The target was a thioesterase domain-containing protein from Mycobacteriales.

Target sequence: MLSESGPMSRPMQTTPGHLLGQMGFRDVLDTDDELIVEMDNRPDLTNTRGALQGGLVATLVDIAAGRLAGRHVGPGQDVTTADMNIHYLAPIVAGPARAVATIVRAGRRLIVTSVDVVDAGRDRLAARATLSFAVLDSR

Starting binder sequence: SSAIFAFENKDPAMQYLEQLESDDGDDDREELEALLEVLERQQPYVERYSDSPELKAAFARQVAATKRKLAAQ

All structures and binding effects described here, however plausible, were computed rather than measured.

## Variant 1: position 19

The mutation Q19->N shortened a glutamine in the binder's first helix that packed against target L136 and D137 and hydrogen-bonded to the backbone of V135 and D137. It was predicted to diminish binding, so the starting design remained the incumbent, the best design so far. No reliable pose emerged, but asparagine may be too short to reach that backbone.

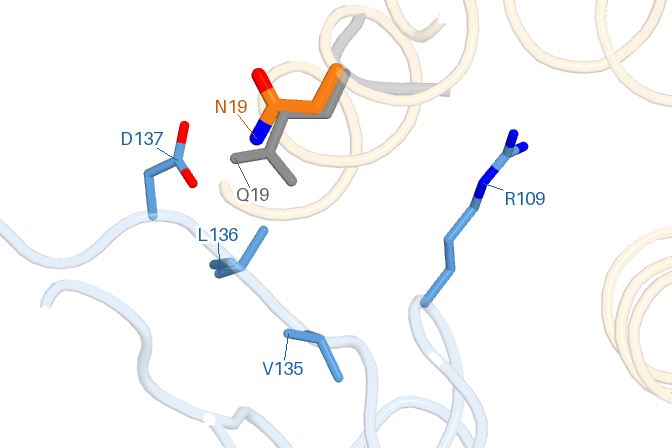
Q19->N near target R109, V135, L136 and D137, with the old side chain gray, the new one orange and target residues blue. Only one of the repeated predictions is pictured each time, with dashes for its possible hydrogen bonds; the description keeps to bonds found in a majority of the models.

## Variant 2: positions 12, 16 and 42

P12->L, Y16->F and Q42->N came together. Binder P12 grazed target T80 and L136, Y16 packed against R109 and A134 through L136, and Y16 and Q42 hydrogen-bonded to the backbone of R109 and A82, respectively. The variant was predicted to bind better and became the incumbent. L12 now rested on T80 and L136, F16 kept most of the ring's packing, and binder F7 met A82, although both hydrogen bonds were lost. Improved nonpolar packing may explain the gain, but no mutation was isolated.

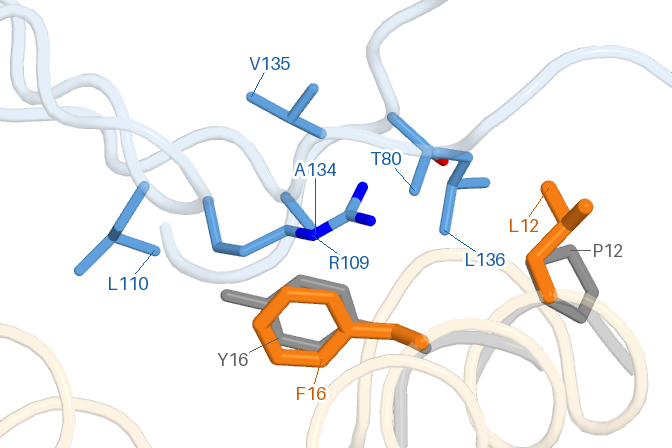
Y16->F and P12->L beside target T80, R109, L110, A134, V135 and L136.

## Variant 3: position 34

A34->V enlarged a residue in the binder's second helix that lightly touched target L110. The variant scored about level with the incumbent and was not kept. Binder V34, F16 and L35 all gained packing on L110, perhaps offset by lost packing of Q19 on R109 and D23 on R108.

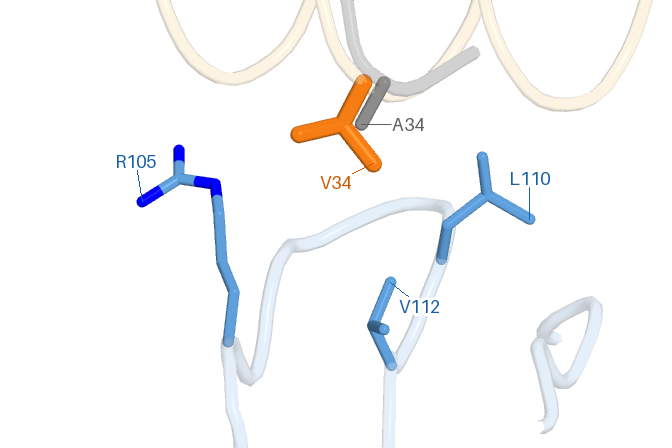
A34->V beside target R105, L110 and V112.

## Variant 4: positions 19, 20 and 35

Q19->L removed the amide that bonded to the target backbone, L20->F enlarged a residue lying against target R109, and L35->H put a polar ring at the edge of L110. The calculation strongly disfavored the combination. Without a dependable pose the cause was uncertain, though a leucine side chain cannot form the hydrogen bonds of Q19.

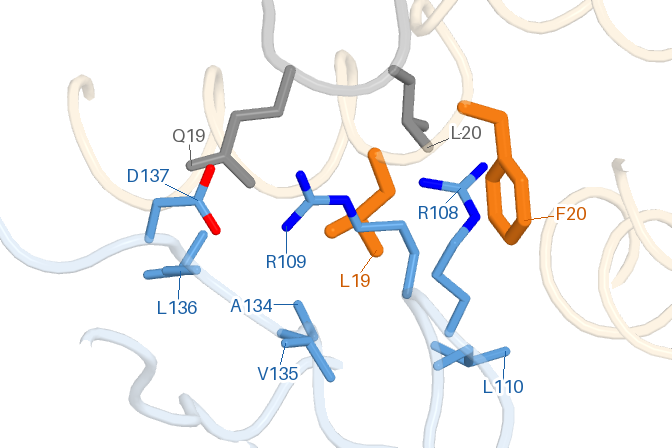
Q19->L and L20->F laid onto the earlier pose, near target R108 to L110 and A134 to D137.

## Variant 5: positions 1, 18 and 19

S1->A and E18->Y replaced binder residues that packed on target H87 and brushed R139, respectively, while Q19->D put an acid beside D137. This variant scored below the incumbent. Neither A1 nor Y18 held a steady contact, and D19 lost the backbone hydrogen bonds and sat near the like charge of D137. Repulsion plausibly contributed.

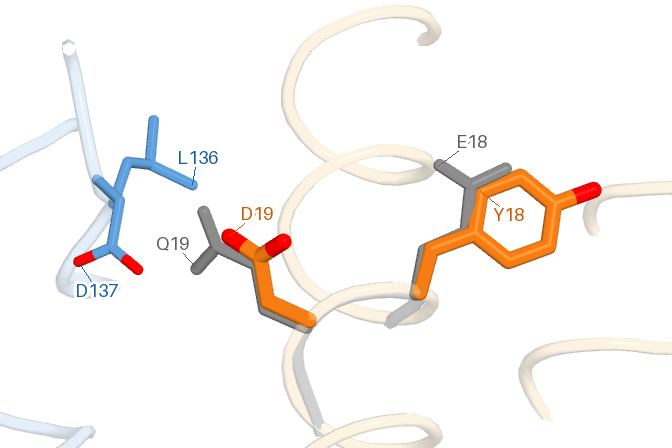
Q19->D and E18->Y near target L136 and D137, with the old binder laid onto the new pose.

## Variant 6: position 6

A6->P altered a loop residue just after the binder's N-terminal strand, where alanine had no lasting target contact. It was predicted to boost binding greatly and was carried forward. Proline itself only skimmed target A82 and D83, but binder A3 and F5 formed backbone hydrogen bonds with I86 and M84, and F5 packed on A58. Proline restricts backbone rotation and probably held the strand in position to pair with the target's.

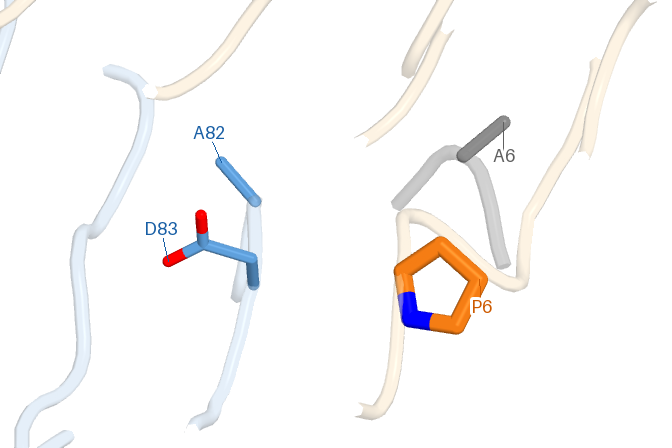
A6->P near target A82 and D83, with the old binder laid onto the new pose.

## Variant 7: positions 6, 31 and 45

P6->G replaced the proline, and Y45->F changed a residue without steady target contact. E31->D shortened an acid that formed a salt bridge with target R105, packed on G107 and bonded to the backbone of R109 and L110. The variant was predicted to bind far worse. D31 retained only the salt bridge, and binder F5 left A58. A shorter reach at 31 and a looser backbone at 6 could both have mattered.

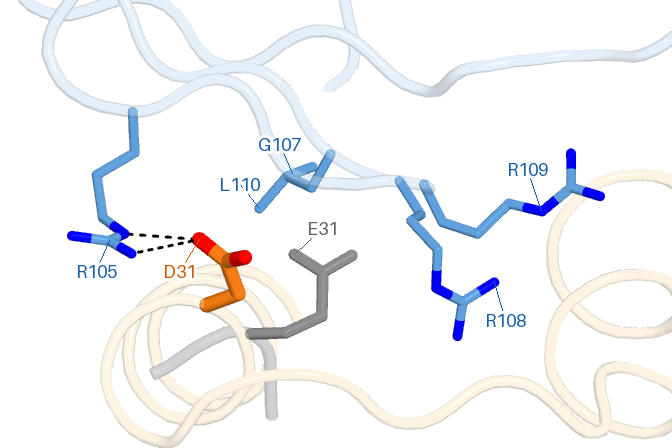
E31->D beside target R105 and G107 to L110.

## Variant 8: positions 7 and 38

F7->Y added a hydroxyl to a ring that lay against target T80, A82 and A134, and V38->F enlarged a residue contacting A82 and L110. The pair was computed to be unfavorable. F38 additionally reached D83 and S132, but the pose shifted, Y7 disengaged, and strand pairing with M84 and I86 disappeared. Either larger side chain may have crowded the area around A82.

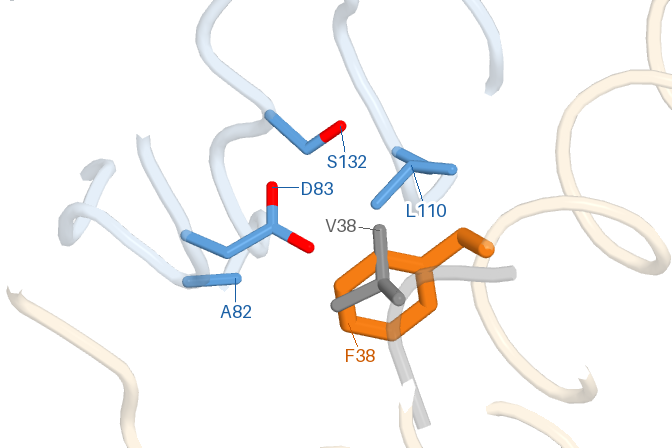
V38->F beside target A82, D83, L110 and S132.

## Variant 9: positions 1 and 34

S1->A and A34->L replaced binder residues in slight contact with target I86 and H87, and with L110, respectively. Predicted binding was essentially unchanged, and the incumbent stayed. A1 made a backbone hydrogen bond with Y88, and L34 packed on R105 and V112. Binder E8 also approached the like-charged D62, possibly cancelling any benefit.

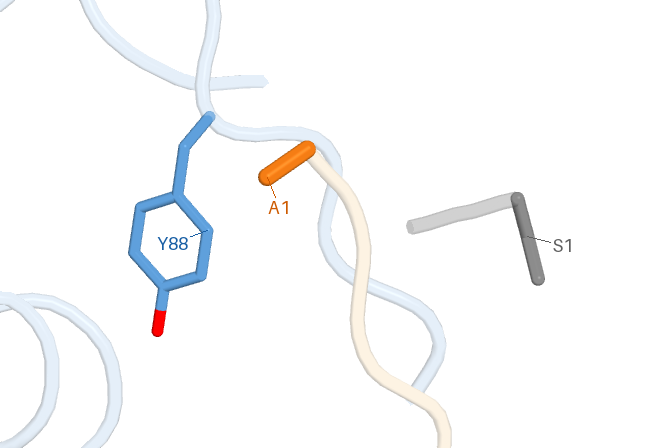
S1->A near target Y88, with the old binder laid onto the new pose.

## Variant 10: positions 3, 7 and 19

A3->G changed a strand residue paired with target I86, F7->Y altered the ring on T80, A82 and A134, and Q19->N shortened the contact with V135 through D137. Together they scored far below the incumbent. In a shifted pose, pairing with I86 and M84 vanished, Y7 had no steady contact, and N19 merely brushed R109 and D137. Q19->N had been disfavored alone, and the others may have added to the cost by unsettling the strand.

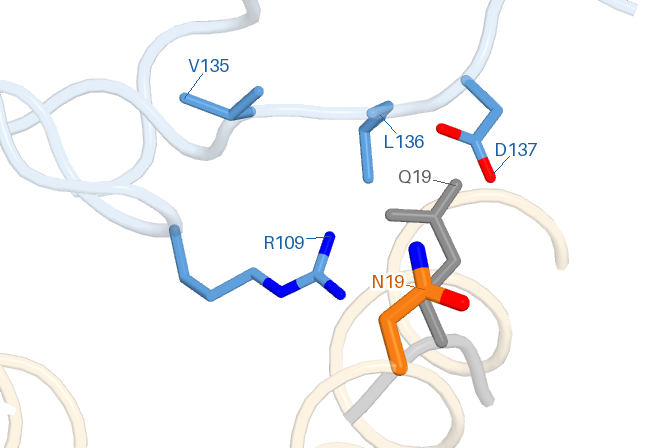
Q19->N near target R109, V135, L136 and D137.

## Variant 11: position 18

E18->K reversed the charge of a first-helix residue that had no persistent target contact. The calculation showed no clear preference, and the mutation was dropped. Lysine made no steady contact either, suggesting that charge mattered little here.

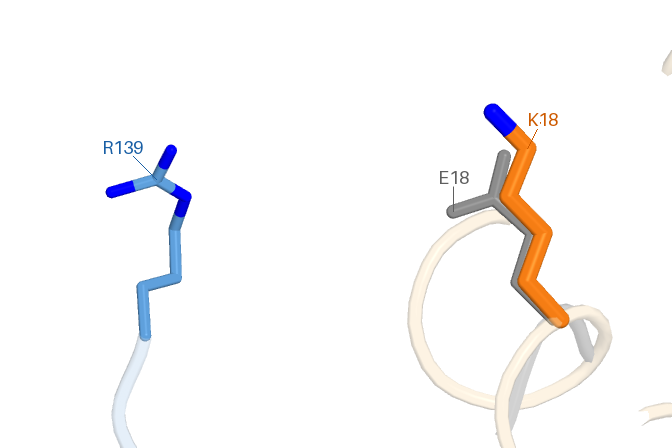
E18->K near target R139.

## Variant 12: positions 5, 16 and 35

The mutations were F5->Y, F16->A and L35->T. Binder F5 had packed on target A58, M84 and I86, F16 on R109, A134 and L136, and L35 had grazed L110. A large loss of binding was predicted. Y5 left its site and lost its backbone bond to M84, while A16 and T35 made only faint contacts. Losing the packing of both aromatic rings was a likely cause.

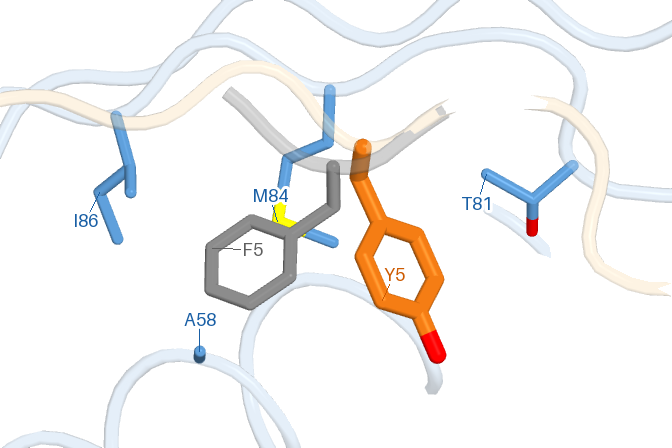
F5->Y near target A58, T81, M84 and I86.

## Variant 13: positions 15 and 34

Q15->E charged a residue that packed on target L136 and R139 and hydrogen-bonded to the D137 backbone, and A34->G removed a methyl group near L110. The variant was predicted to bind worse. E15 kept only the L136 contact, while G34 still skimmed L110. Glutamate lacks the amide's hydrogen-bond donor and glycine tends to destabilize helices, so either could have been responsible.

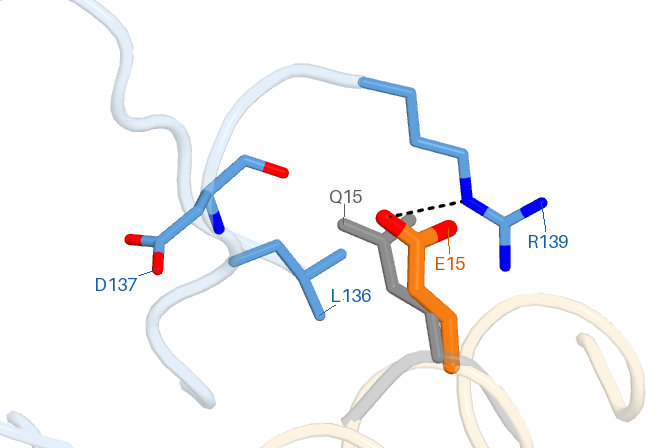
Q15->E beside target L136, D137 and R139.

## Variant 14: positions 2 and 6

S2->Y enlarged a strand residue resting on target H87, and P6->A restored the original alanine near A82 and D83. The calculation disfavored this pair. Y2 only grazed M84 through I86, and although A6 packed on T81 and A82 and bonded to the A82 backbone, binder A3 and F5 lost their strand pairing. The strand seemed to have slipped, consistent with proline setting its alignment.

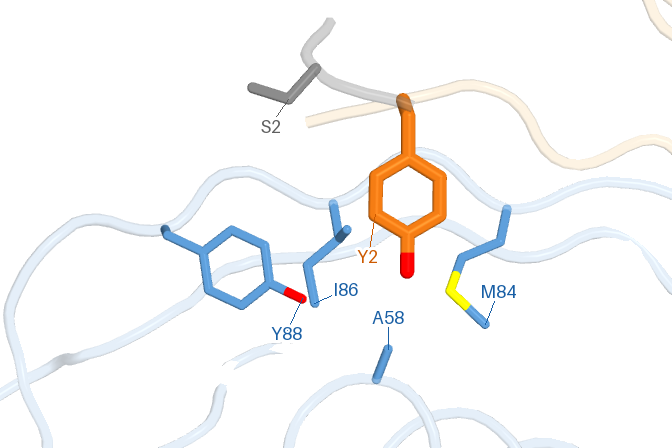
S2->Y near target A58, M84, I86 and Y88, with the old binder laid onto the new pose.

## Variant 15: position 7

F7->A removed the ring from a residue that packed on target T80, A82 and A134 and paired with the A82 backbone. This single mutation was predicted to diminish binding. The pose shifted, binder I4 took over the contacts with T80 and A82, and pairing with M84 and I86 was lost. The phenyl ring thus appeared to anchor the strand, a role tyrosine had not filled in variants 8 and 10.

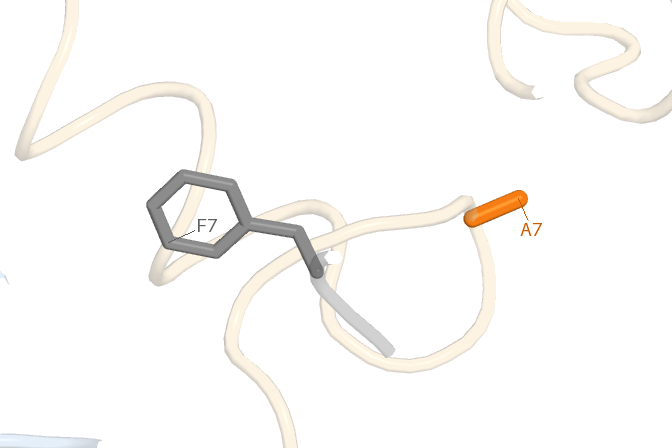
F7->A with the old binder laid onto the new pose and no target residue close enough to draw.

## Variant 16: positions 26 and 46

D26->E, in the loop between the binder's helices, and V46->A, in the second helix, changed residues without steady target contacts. The variant scored above the incumbent and replaced it. E26 just reached target R108 and binder I4 packed on N85, while D28 and E30 lost salt bridges with R105. These contacts did not readily explain the gain.

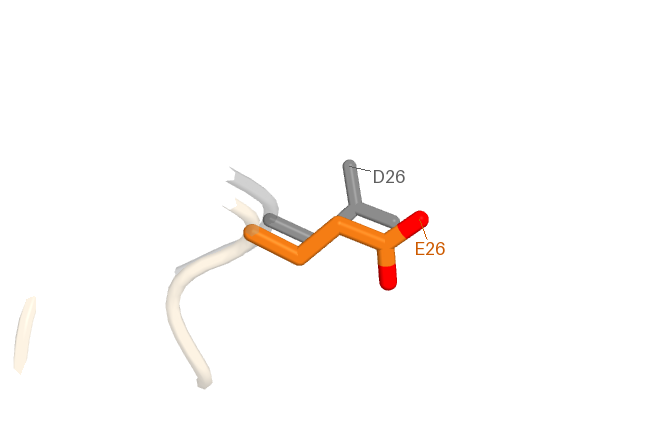
D26->E, with no target residue close enough to draw.

## Variant 17: position 18

E18->D shortened an acid that, in the new incumbent, formed a salt bridge with target R139. The change was computed to be roughly neutral and was not adopted. D18 lost the bridge, which therefore seemed to contribute little.

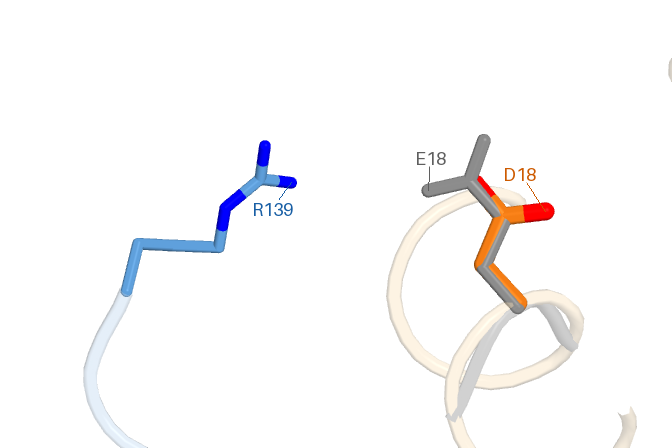
E18->D near target R139.

## Variant 18: position 35

L35->Y put a large aromatic residue where the binder's leucine packed on target L110. It was predicted to diminish binding sharply. Y35 packed on R109 and L110 and hydrogen-bonded to the R109 backbone, but binder E31 lost its own bond there, F7 left T80 and F16 left L136. The bulky ring apparently gained its contacts at the expense of more valuable ones.

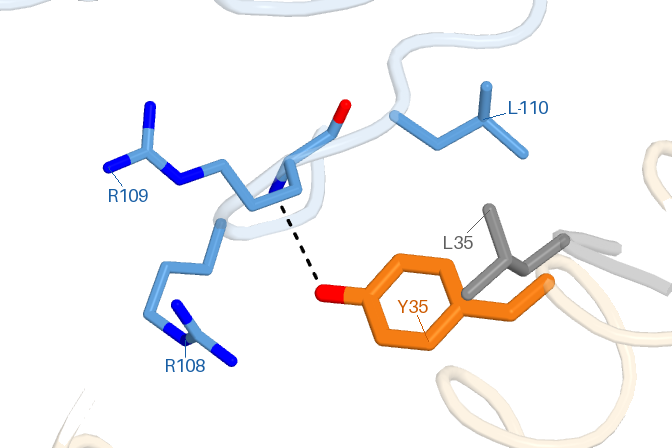
L35->Y beside target R108, R109 and L110.

## What the predictions favored

Variant 16 was the best design overall, with a confidently modelled interface and far better predicted binding than the start. It carried A6->P, P12->L, Y16->F, D26->E, Q42->N and V46->A.

Final binder sequence: SSAIFPFENKDLAMQFLEQLESDDGEDDREELEALLEVLERNQPYAERYSDSPELKAAFARQVAATKRKLAAQ

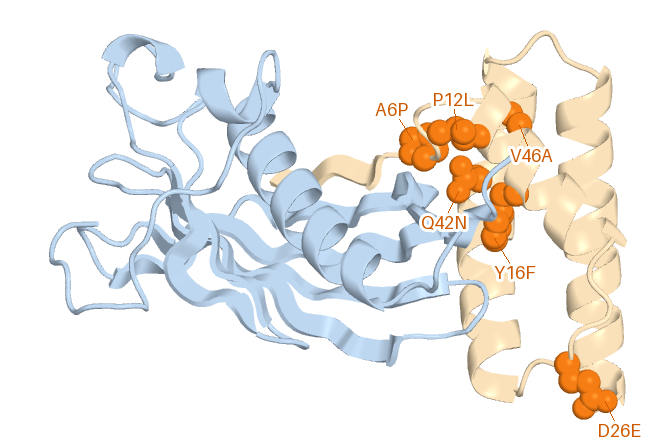
The final complex, with the target pale blue, the binder pale orange and side chains that differ from the start as orange spheres.

The predictions favored a binder strand paired with the target backbone from A82 to Y88, supported by proline at binder position 6 and phenylalanine at 7, and probably at 5. Nonpolar L12 and F16 suited the patch formed by target T80, A134 and L136. Glutamine was preferred at 19, and probably at 15, for reaching the backbone around target D137. Binder acids D23, D27 and E31 complemented target R105, R108 and R109, with glutamate apparently needed at 31 to reach the backbone, while binder R41 paired with D83. Target L110 was well served by medium-sized aliphatic residues at binder 35 and 38.

Positions 1, 18 and 34 tolerated some substitution. The calculations argued against shortening Q19, removing the F7 ring or placing tyrosine at 35. Less directly, they discouraged acids near target D137, hydroxyls on the rings at 5 and 7, and new contacts gained at the cost of strand pairing.